The target was a 14-3-3 domain-containing protein from rosids.

Target sequence: MANFSKERGNCVYVAKLAEQAERYDEMVDAMKKVAKLDVELSVEERNLFSVGYKNVVGSRRASWRILSSIEQKEESKGNELNVKRIRDYRHKVELELKGDYYRYLAEFKAGNEKKEVADQSLKSYQVFDGAYTKTVES

Starting minibinder: SDRRRALMGALDFGFDLIQFLDEALRNAEGEDDEEAERPLRQARHAVAQMIEIIFEALEEVDEDD

The two are predicted to dock like this:
């Protein structure tokens, strides 16, 4: 349908704007919509996916390190309630990282690697991608 | 806590490595260099398996805490 081509073009343009604005979560969200329209991504679309996910993963890794450091400080002080609070929040960040990581791996496999690895790994990764994807409401 | 720190450190290096391998693989694909692509794909696969193992171990550590 003509709407798929127009929607795809809009999503790619939004991803480029989000990249320039350094809003990488939105960049990745836009490229997820492109991936749902078609499994075959262009070189440009794959590059946008890779850049978006690289930055989201990097940012979340930095957050994860900060939370781990705060957790250790509270643990050394004996602040058990705060340790539990930080641990719960860090776990949310780890779940987001796991989801972003598996999505990144799936999109990288869209090319030649998808043919070779899909039969062996698709069942486990597809189950995780479909069942484990969480909506972050913030 | 020592176990969590070790796992998190390994995970951090794993993410860096897989992103480096992805860049190298994209460059090799752009040059149509199959002799580079093959070992890079094999290495990427091994790193992806390592990252998955580390994630599972981290989930077990969090459940015990």
């Amino acid at each position: 349908m003509a709407n798929f081509s127009k929607e795809r073009g809009n999503c790619v343009y939004v991803a480029k704007l989000a990249e320039q604005a350094e809003r990488y979560d939105e960049m990745v969200d836009a490229m997820k919509k492109v991936a749902k329209l078609d499994v075959e991504l262009s070189v440009e679309e794959r590059n946008l996916f890779s850049v978006g996910y690289k930055n989201v993963v990097g940012s979340r890794r930095a957050s994860w390190r900060i939370l781990s450091s705060i957790e250790q400080k509270e643990e050394s002080k004996g602040n058990e309630l705060n340790v539990k609070r930080i641990r719960d929040y860090r776990h949310k960040v780890e779940l987001e990282l796991k989801g972003d990581y598996y999505r990144y791996l799936a999109e990288f496999k869209a090319g030649n690697e998808k043919k070779e690895v899909a039969d062996q790994s698709l069942k486990s990764y597809q189950v995780f991608d479909g069942a484990y994807t969480k909506t972050v409401e913030s | 806590s020592d176990r969590r720190r070790a796992l998190m450190g390994a995970l951090d290096f794993g993410f860096d490595l897989i992103q480096f391998l992805d860049e190298a693989l994209r460059n090799a694909e752009g040059e149509d260099d199959e002799e580079a692509e093959r070992p890079l794909r094999q290495a990427r696969h091994a790193v992806a398996q390592m990252i998955e193992i580390i994630f599972e171990a981290l989930e077990e550590v969090d459940e015990d805490d």

All structures and effects described here were computed from models of the binding interface, not measured.

The first trial made Ile51Gln and Phe55Val in the binder's second helix. Once these were in the sequence, predicted affinity was lower, and the starting design remained the current lead. Ile51 had rested against the target's Tyr101, and Phe55 against Leu97, Lys98 and Tyr101. The variant could not be placed reliably on the target, so its contacts were unknown, but a polar amide and a smaller side chain plausibly covered this largely nonpolar patch less well.

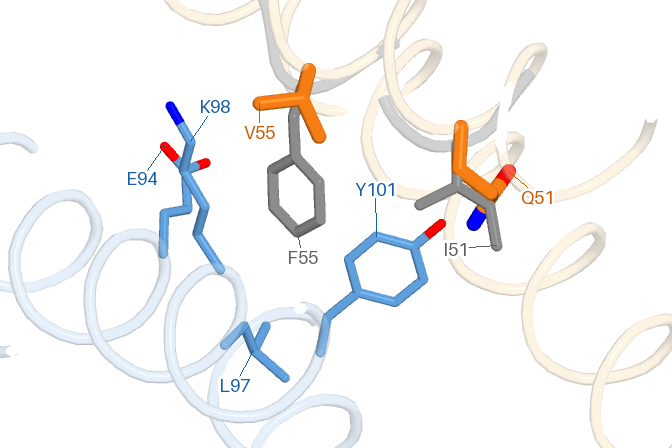
Ile51Gln and Phe55Val, overlaid on the earlier design's pose near Leu97, Lys98 and Tyr101, with old side chains gray, new ones orange and target residues blue. Here and below, any dashes link polar atoms that lie close in one sampled model; the discussion ignores those that don't recur across predictions.

Next came Arg26Trp in the first helix and Asp62Ala in the second. This variant was predicted to be a stronger binder and became the current lead. Arg26 had hydrogen-bonded to the target's Ser50, whereas tryptophan lay against Arg46, Ser50 and Phe108, its broad ring probably burying more surface. Ala62 gave up a salt bridge to Arg90 but escaped the like charge of Glu94 and touched His91. The binder also shifted position, so neither mutation could take sole credit.

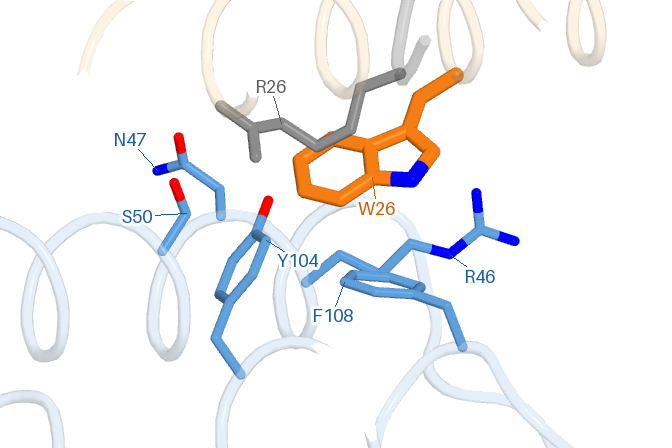
Arg26Trp beside the target's Arg46, Ser50 and Phe108.

The third trial combined Gln19Phe, in the first helix, with Asp65Glu at the binder's tail. In simulations of the complex, this variant was predicted to bind far more favorably, and both mutations were carried forward. Phenylalanine lost the glutamine's hydrogen bonds to the target's Ser50, but kept Tyr53, Lys54 and Tyr104 as neighbors and also reached Val57. An aromatic ring suits such a lining of tyrosines, valine and lysine carbons. Glu65 retained the aspartate's contacts, including a salt bridge to Arg90, making position 19 the likelier source of the gain.

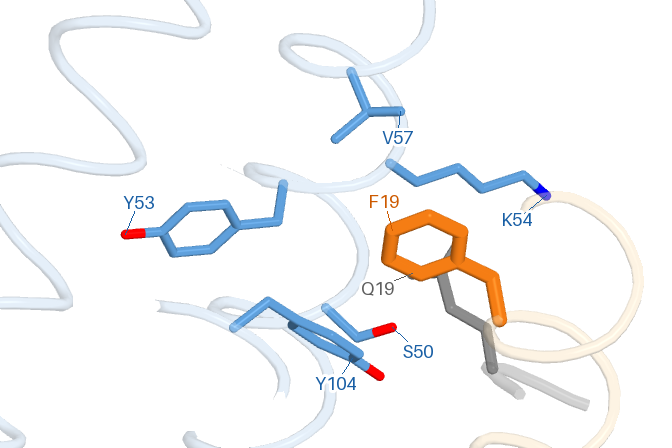
Gln19Phe among the target's Tyr53, Lys54, Val57 and Tyr104.

As a variant of the current lead, Phe15Tyr with Glu59Gln was predicted to be a far weaker binder and was dropped. In the first helix, Tyr15 touched the same target residues as phenylalanine: Val57, Arg61, Leu97 and Tyr101. Its hydroxyl may have been costly to bury there. In the second helix, Gln59 reduced a salt bridge with the target's Lys98 to a hydrogen bond.

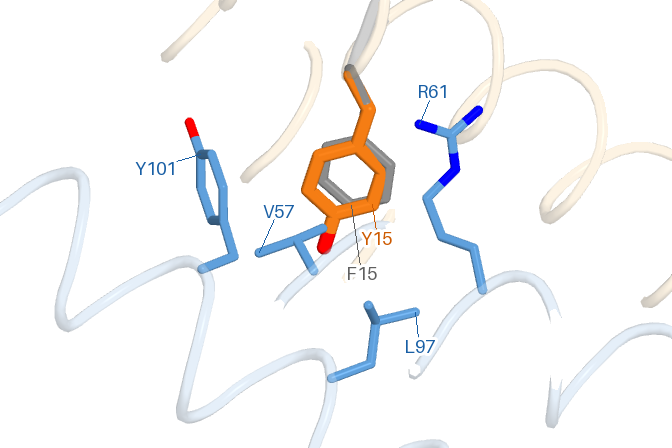
Phe15Tyr near the target's Val57, Arg61, Leu97 and Tyr101.

The variant carrying Asp12Glu and Glu59Gly was expected to bind less tightly than the current lead and was set aside. Asp12, in the first helix, had formed salt bridges with the target's Arg61 and Arg65, but the longer glutamate kept only the one to Arg65. Gly59 lost Lys98 altogether, and glycine also tends to destabilize helices.

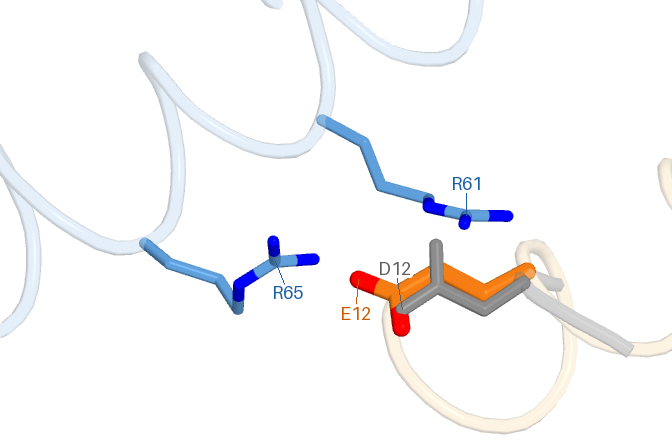
Asp12Glu facing the target's Arg61 and Arg65.

Glu29Lys with Ala48Pro weakened predicted binding, so neither was kept. Reversing the charge at position 29 removed a salt bridge to the target's Arg46 and left no lasting contact. Ala48 had only grazed Tyr101 and Leu105. Proline sat more firmly against Leu105, but lacking a backbone amide hydrogen, it may have strained the binder's second helix.

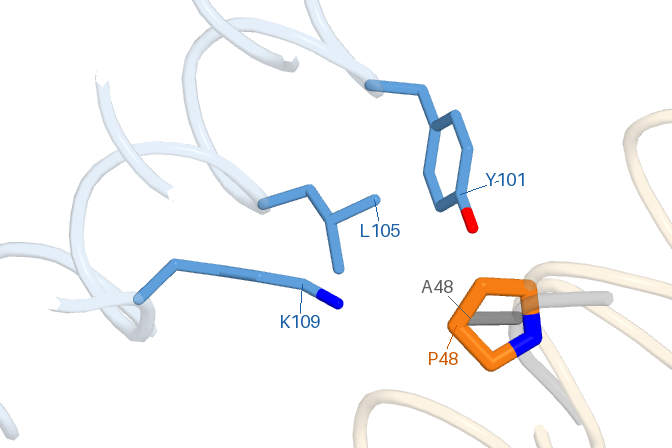
Ala48Pro near the target's Tyr101 and Leu105.

With Asp12His and Phe19Leu in the sequence, predicted affinity was far lower, and the current lead stood. His12 still touched the target's Arg61 but formed neither of the aspartate's salt bridges. Leu19 lost Tyr53 and Val57 while meeting Ser50, and the binder moved on the target. Either loss could have been responsible.

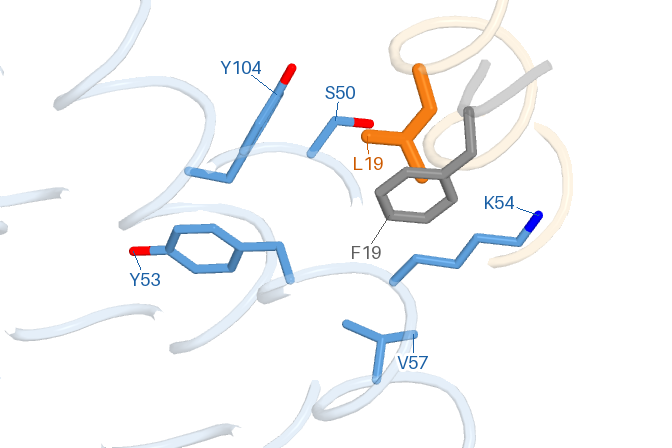
Phe19Leu with the target's Ser50, Tyr53, Lys54, Val57 and Tyr104.

The eighth trial paired Phe19Leu with Glu65Asp. This variant was modeled as a far weaker binder and was discarded. Leucine again missed the target's Tyr53 and Val57, while Asp65 lost Arg87 and only brushed Arg90. Because Asp12 was intact this time, suspicion fell on the shared mutation, Phe19Leu.

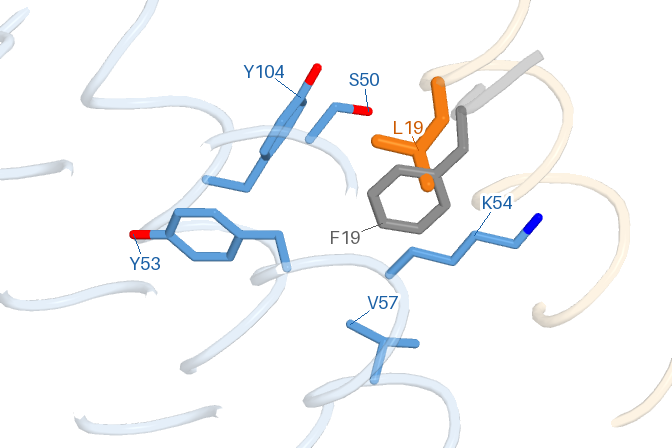
Phe19Leu between the target's Tyr53, Lys54, Val57 and Tyr104.

In simulations, the variant with Phe19Val and Glu59Lys was predicted to bind far less favorably than the current lead and went no further. The short valine touched the target's Tyr53, Lys54 and Tyr104 but did not reach Val57. Lys59 replaced an attraction to Lys98 with a like charge and made no stable contact. A new salt bridge from the binder's Glu23 to Lys54 evidently did not compensate.

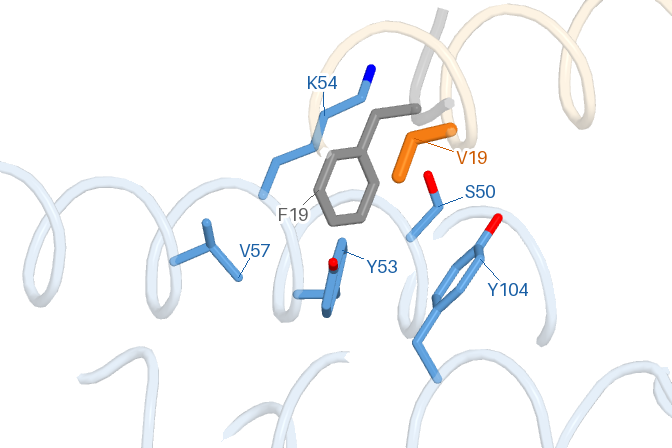
Phe19Val near the target's Tyr53, Lys54, Val57 and Tyr104.

Phe19Glu together with Phe55Leu made a far weaker predicted binder and was rejected. Glu19 formed a salt bridge with the target's Lys54 but abandoned Tyr53, Val57 and Tyr104, and the pose changed. Leu55 preserved contact with Lys98, Tyr101 and Tyr102. This suggested that a charge pair at position 19 was a poor substitute for nonpolar packing.

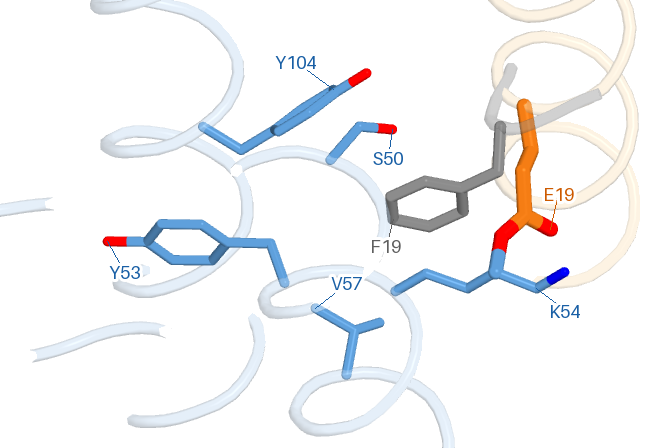
Phe19Glu beside the target's Tyr53, Lys54, Val57 and Tyr104.

The Met8Tyr and Phe19Met variant was expected to bind far less tightly, leaving the current lead in place. Early in the first helix, Tyr8 kept the methionine's contact with the target's Trp64 and added Glu94. Met19 reached Lys54, Val57 and Tyr104 but not Tyr53. A flexible hydrophobic chain apparently could not stand in for the flat ring, although Tyr8 may have contributed to the loss.

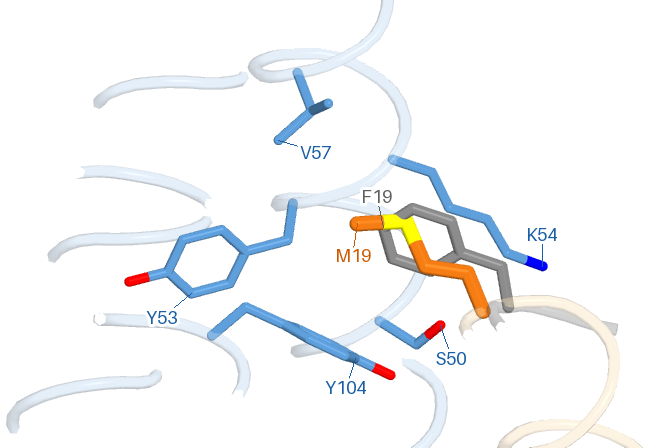
Phe19Met among the target's Tyr53, Lys54, Val57 and Tyr104.

Arg4Ala with Met8Gly left predicted binding about the same and was not adopted. Ala4 gave up a hydrogen bond to the target's Ser68 and a salt bridge to Glu71, while shedding a like-charge encounter with Arg90. Gly8 hardly met Trp64, and the backbone of the binder's Ser1 found Glu71. Either this end of the helix contributed little, or its gains and losses canceled.

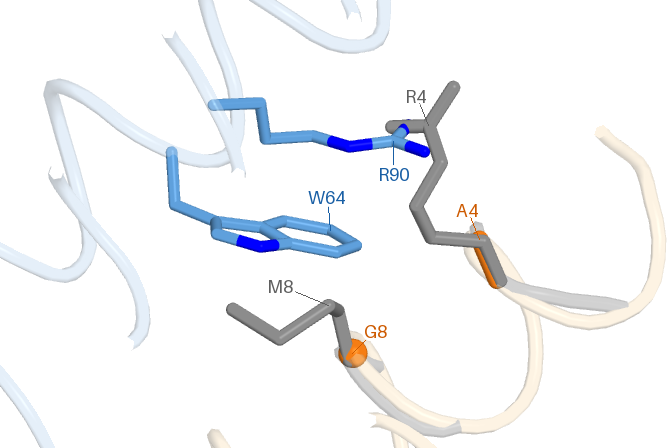
Arg4Ala and Met8Gly near the target's Trp64 and Arg90, with the old binder overlaid on the new pose.

Once Ile51Met and Glu52Ala were introduced, computed affinity was essentially unchanged, and the current lead was retained. Methionine lay against the target's Tyr101 as isoleucine had, consistent with one nonpolar side chain replacing another. Glu52 had only skimmed Tyr102 and Gln120, so alanine had little to lose.

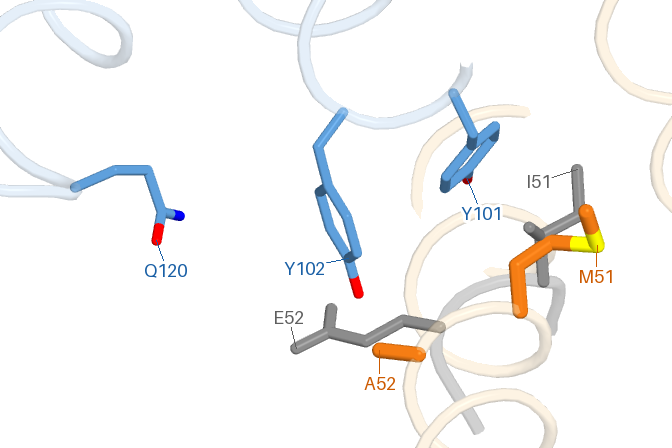
Ile51Met and Glu52Ala near the target's Tyr101, Tyr102 and Gln120.

The variant with Phe19Ala and Glu59Asp was predicted to be a far weaker binder than the current lead and was abandoned. Alanine touched only the target's Lys54, whereas Asp59 maintained the salt bridge to Lys98. With that charge pair preserved, the missing ring was the more probable cause.

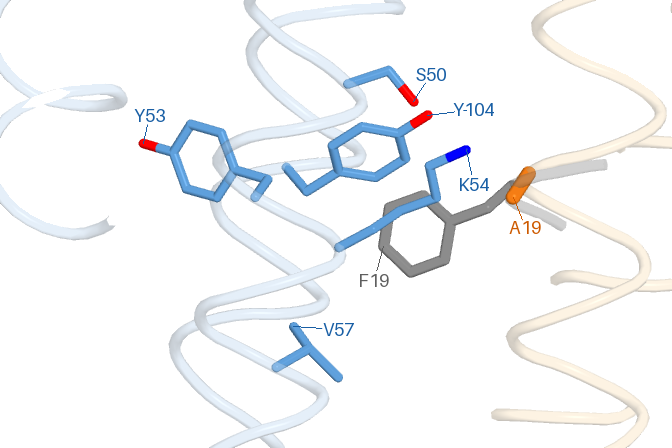
Phe19Ala with the target's Tyr53, Lys54, Val57 and Tyr104.

The next trial combined Met8Gly with Phe15Leu. In simulations this variant was predicted to bind more favorably, and it became the current lead. Gly8 again lost most contact with the target's Trp64. Leu15 kept Val57, Arg61 and Tyr101 but released Leu97, which the binder's Phe55 now touched. The binder's Ile18 also met Tyr101, and Asp12 gained a backbone hydrogen bond to Arg61. The smaller leucine may have let its neighbors settle closer, though it was never tested alone.

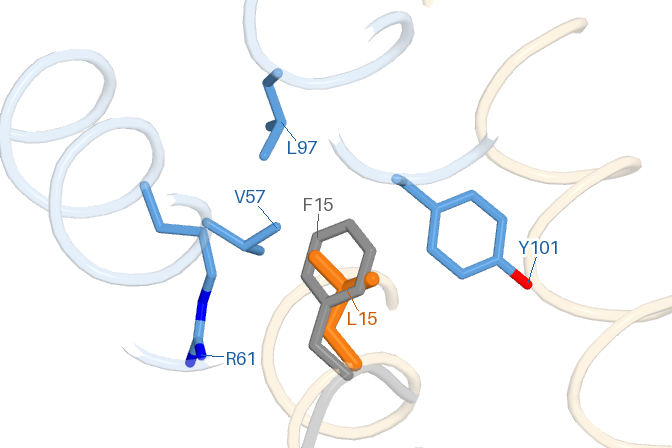
Phe15Leu near the target's Val57, Arg61, Leu97 and Tyr101.

As a variant of the current lead, Asp2Glu with Glu23Arg was predicted to be about equally effective and was not kept. Both sites lay in the first helix. Neither acid at position 2 engaged the target steadily. Arg23 hydrogen-bonded to the target's Asn47, which glutamate had only brushed, but such a bond may gain little over one to water.

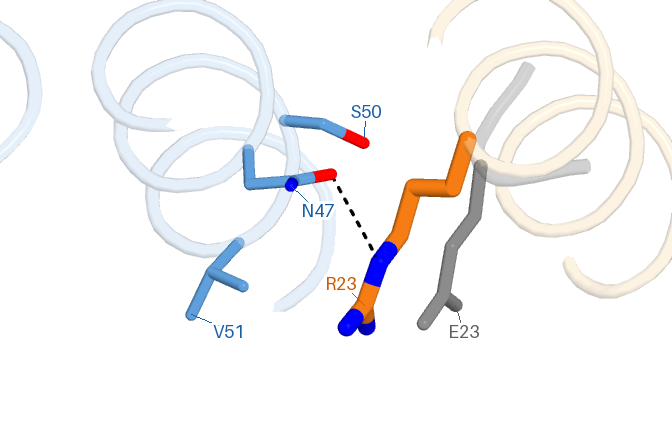
Glu23Arg near the target's Asn47, Ser50 and Val51.

The variant pairing Glu23Arg with Glu52Ala was expected to bind about as well as the current lead, which stayed. Arg23 again bonded to the target's Asn47, and position 52 remained marginal to Tyr102. Around the target's Arg61, new contacts from Gly8 and Leu11 may have offset the loss of Asp12's backbone hydrogen bond and Asp16's salt bridge.

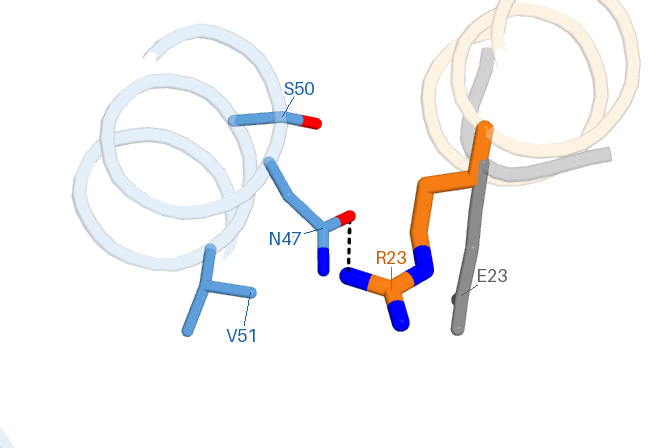
Glu23Arg beside the target's Asn47, Ser50 and Val51.

The best design overall carried Met8Gly, Phe15Leu, Gln19Phe, Arg26Trp, Asp62Ala and Asp65Glu. It was predicted to bind far better than the starting design, with a confidently modeled interface.

Final sequence: SDRRRALGGALDFGLDLIFFLDEALWNAEGEDDEEAERPLRQARHAVAQMIEIIFEALEEVAEDE

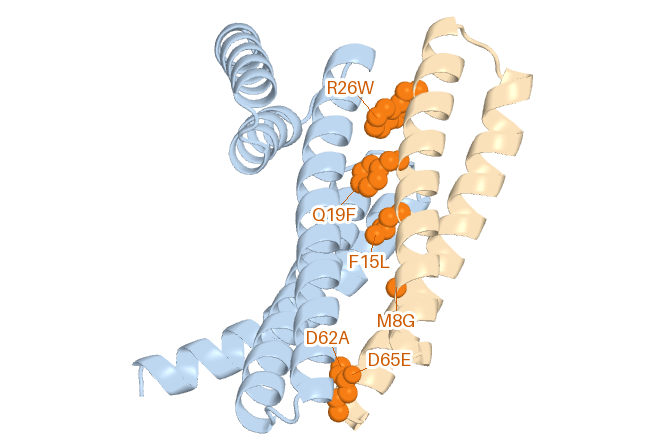
The final complex, with the target pale blue, the binder pale orange and side chains that differ from the start as orange spheres.

For this target, the predictions favored a nonpolar binding face flanked by acidic side chains. The clearest preference was for phenylalanine at binder position 19, against the target's Tyr53, Lys54, Val57 and Tyr104: every variant that replaced it fared far worse. The favored face also had tryptophan at 26 against Arg46 and Phe108, leucine at 15 against Val57 and Tyr101, isoleucine or methionine at 51 against Tyr101, and phenylalanine at 55 against Leu97, Lys98, Tyr101 and Tyr102. Around it, the binder's Asp12, Glu29, Glu59 and Glu65 paired with the target's Arg61 and Arg65, Arg46, Lys98 and Arg90, respectively. Binder positions 2, 4, 8, 23 and 52 appeared more tolerant, and alanine served at 62.

Because mutations were always tested in pairs, these preferences remained inferences. The predictions argued against smaller, flexible or charged residues at 19, added polarity at 15 or 51, removing or reversing the charges that faced the target's basic residues at 12, 29 and 59, and proline within the second helix.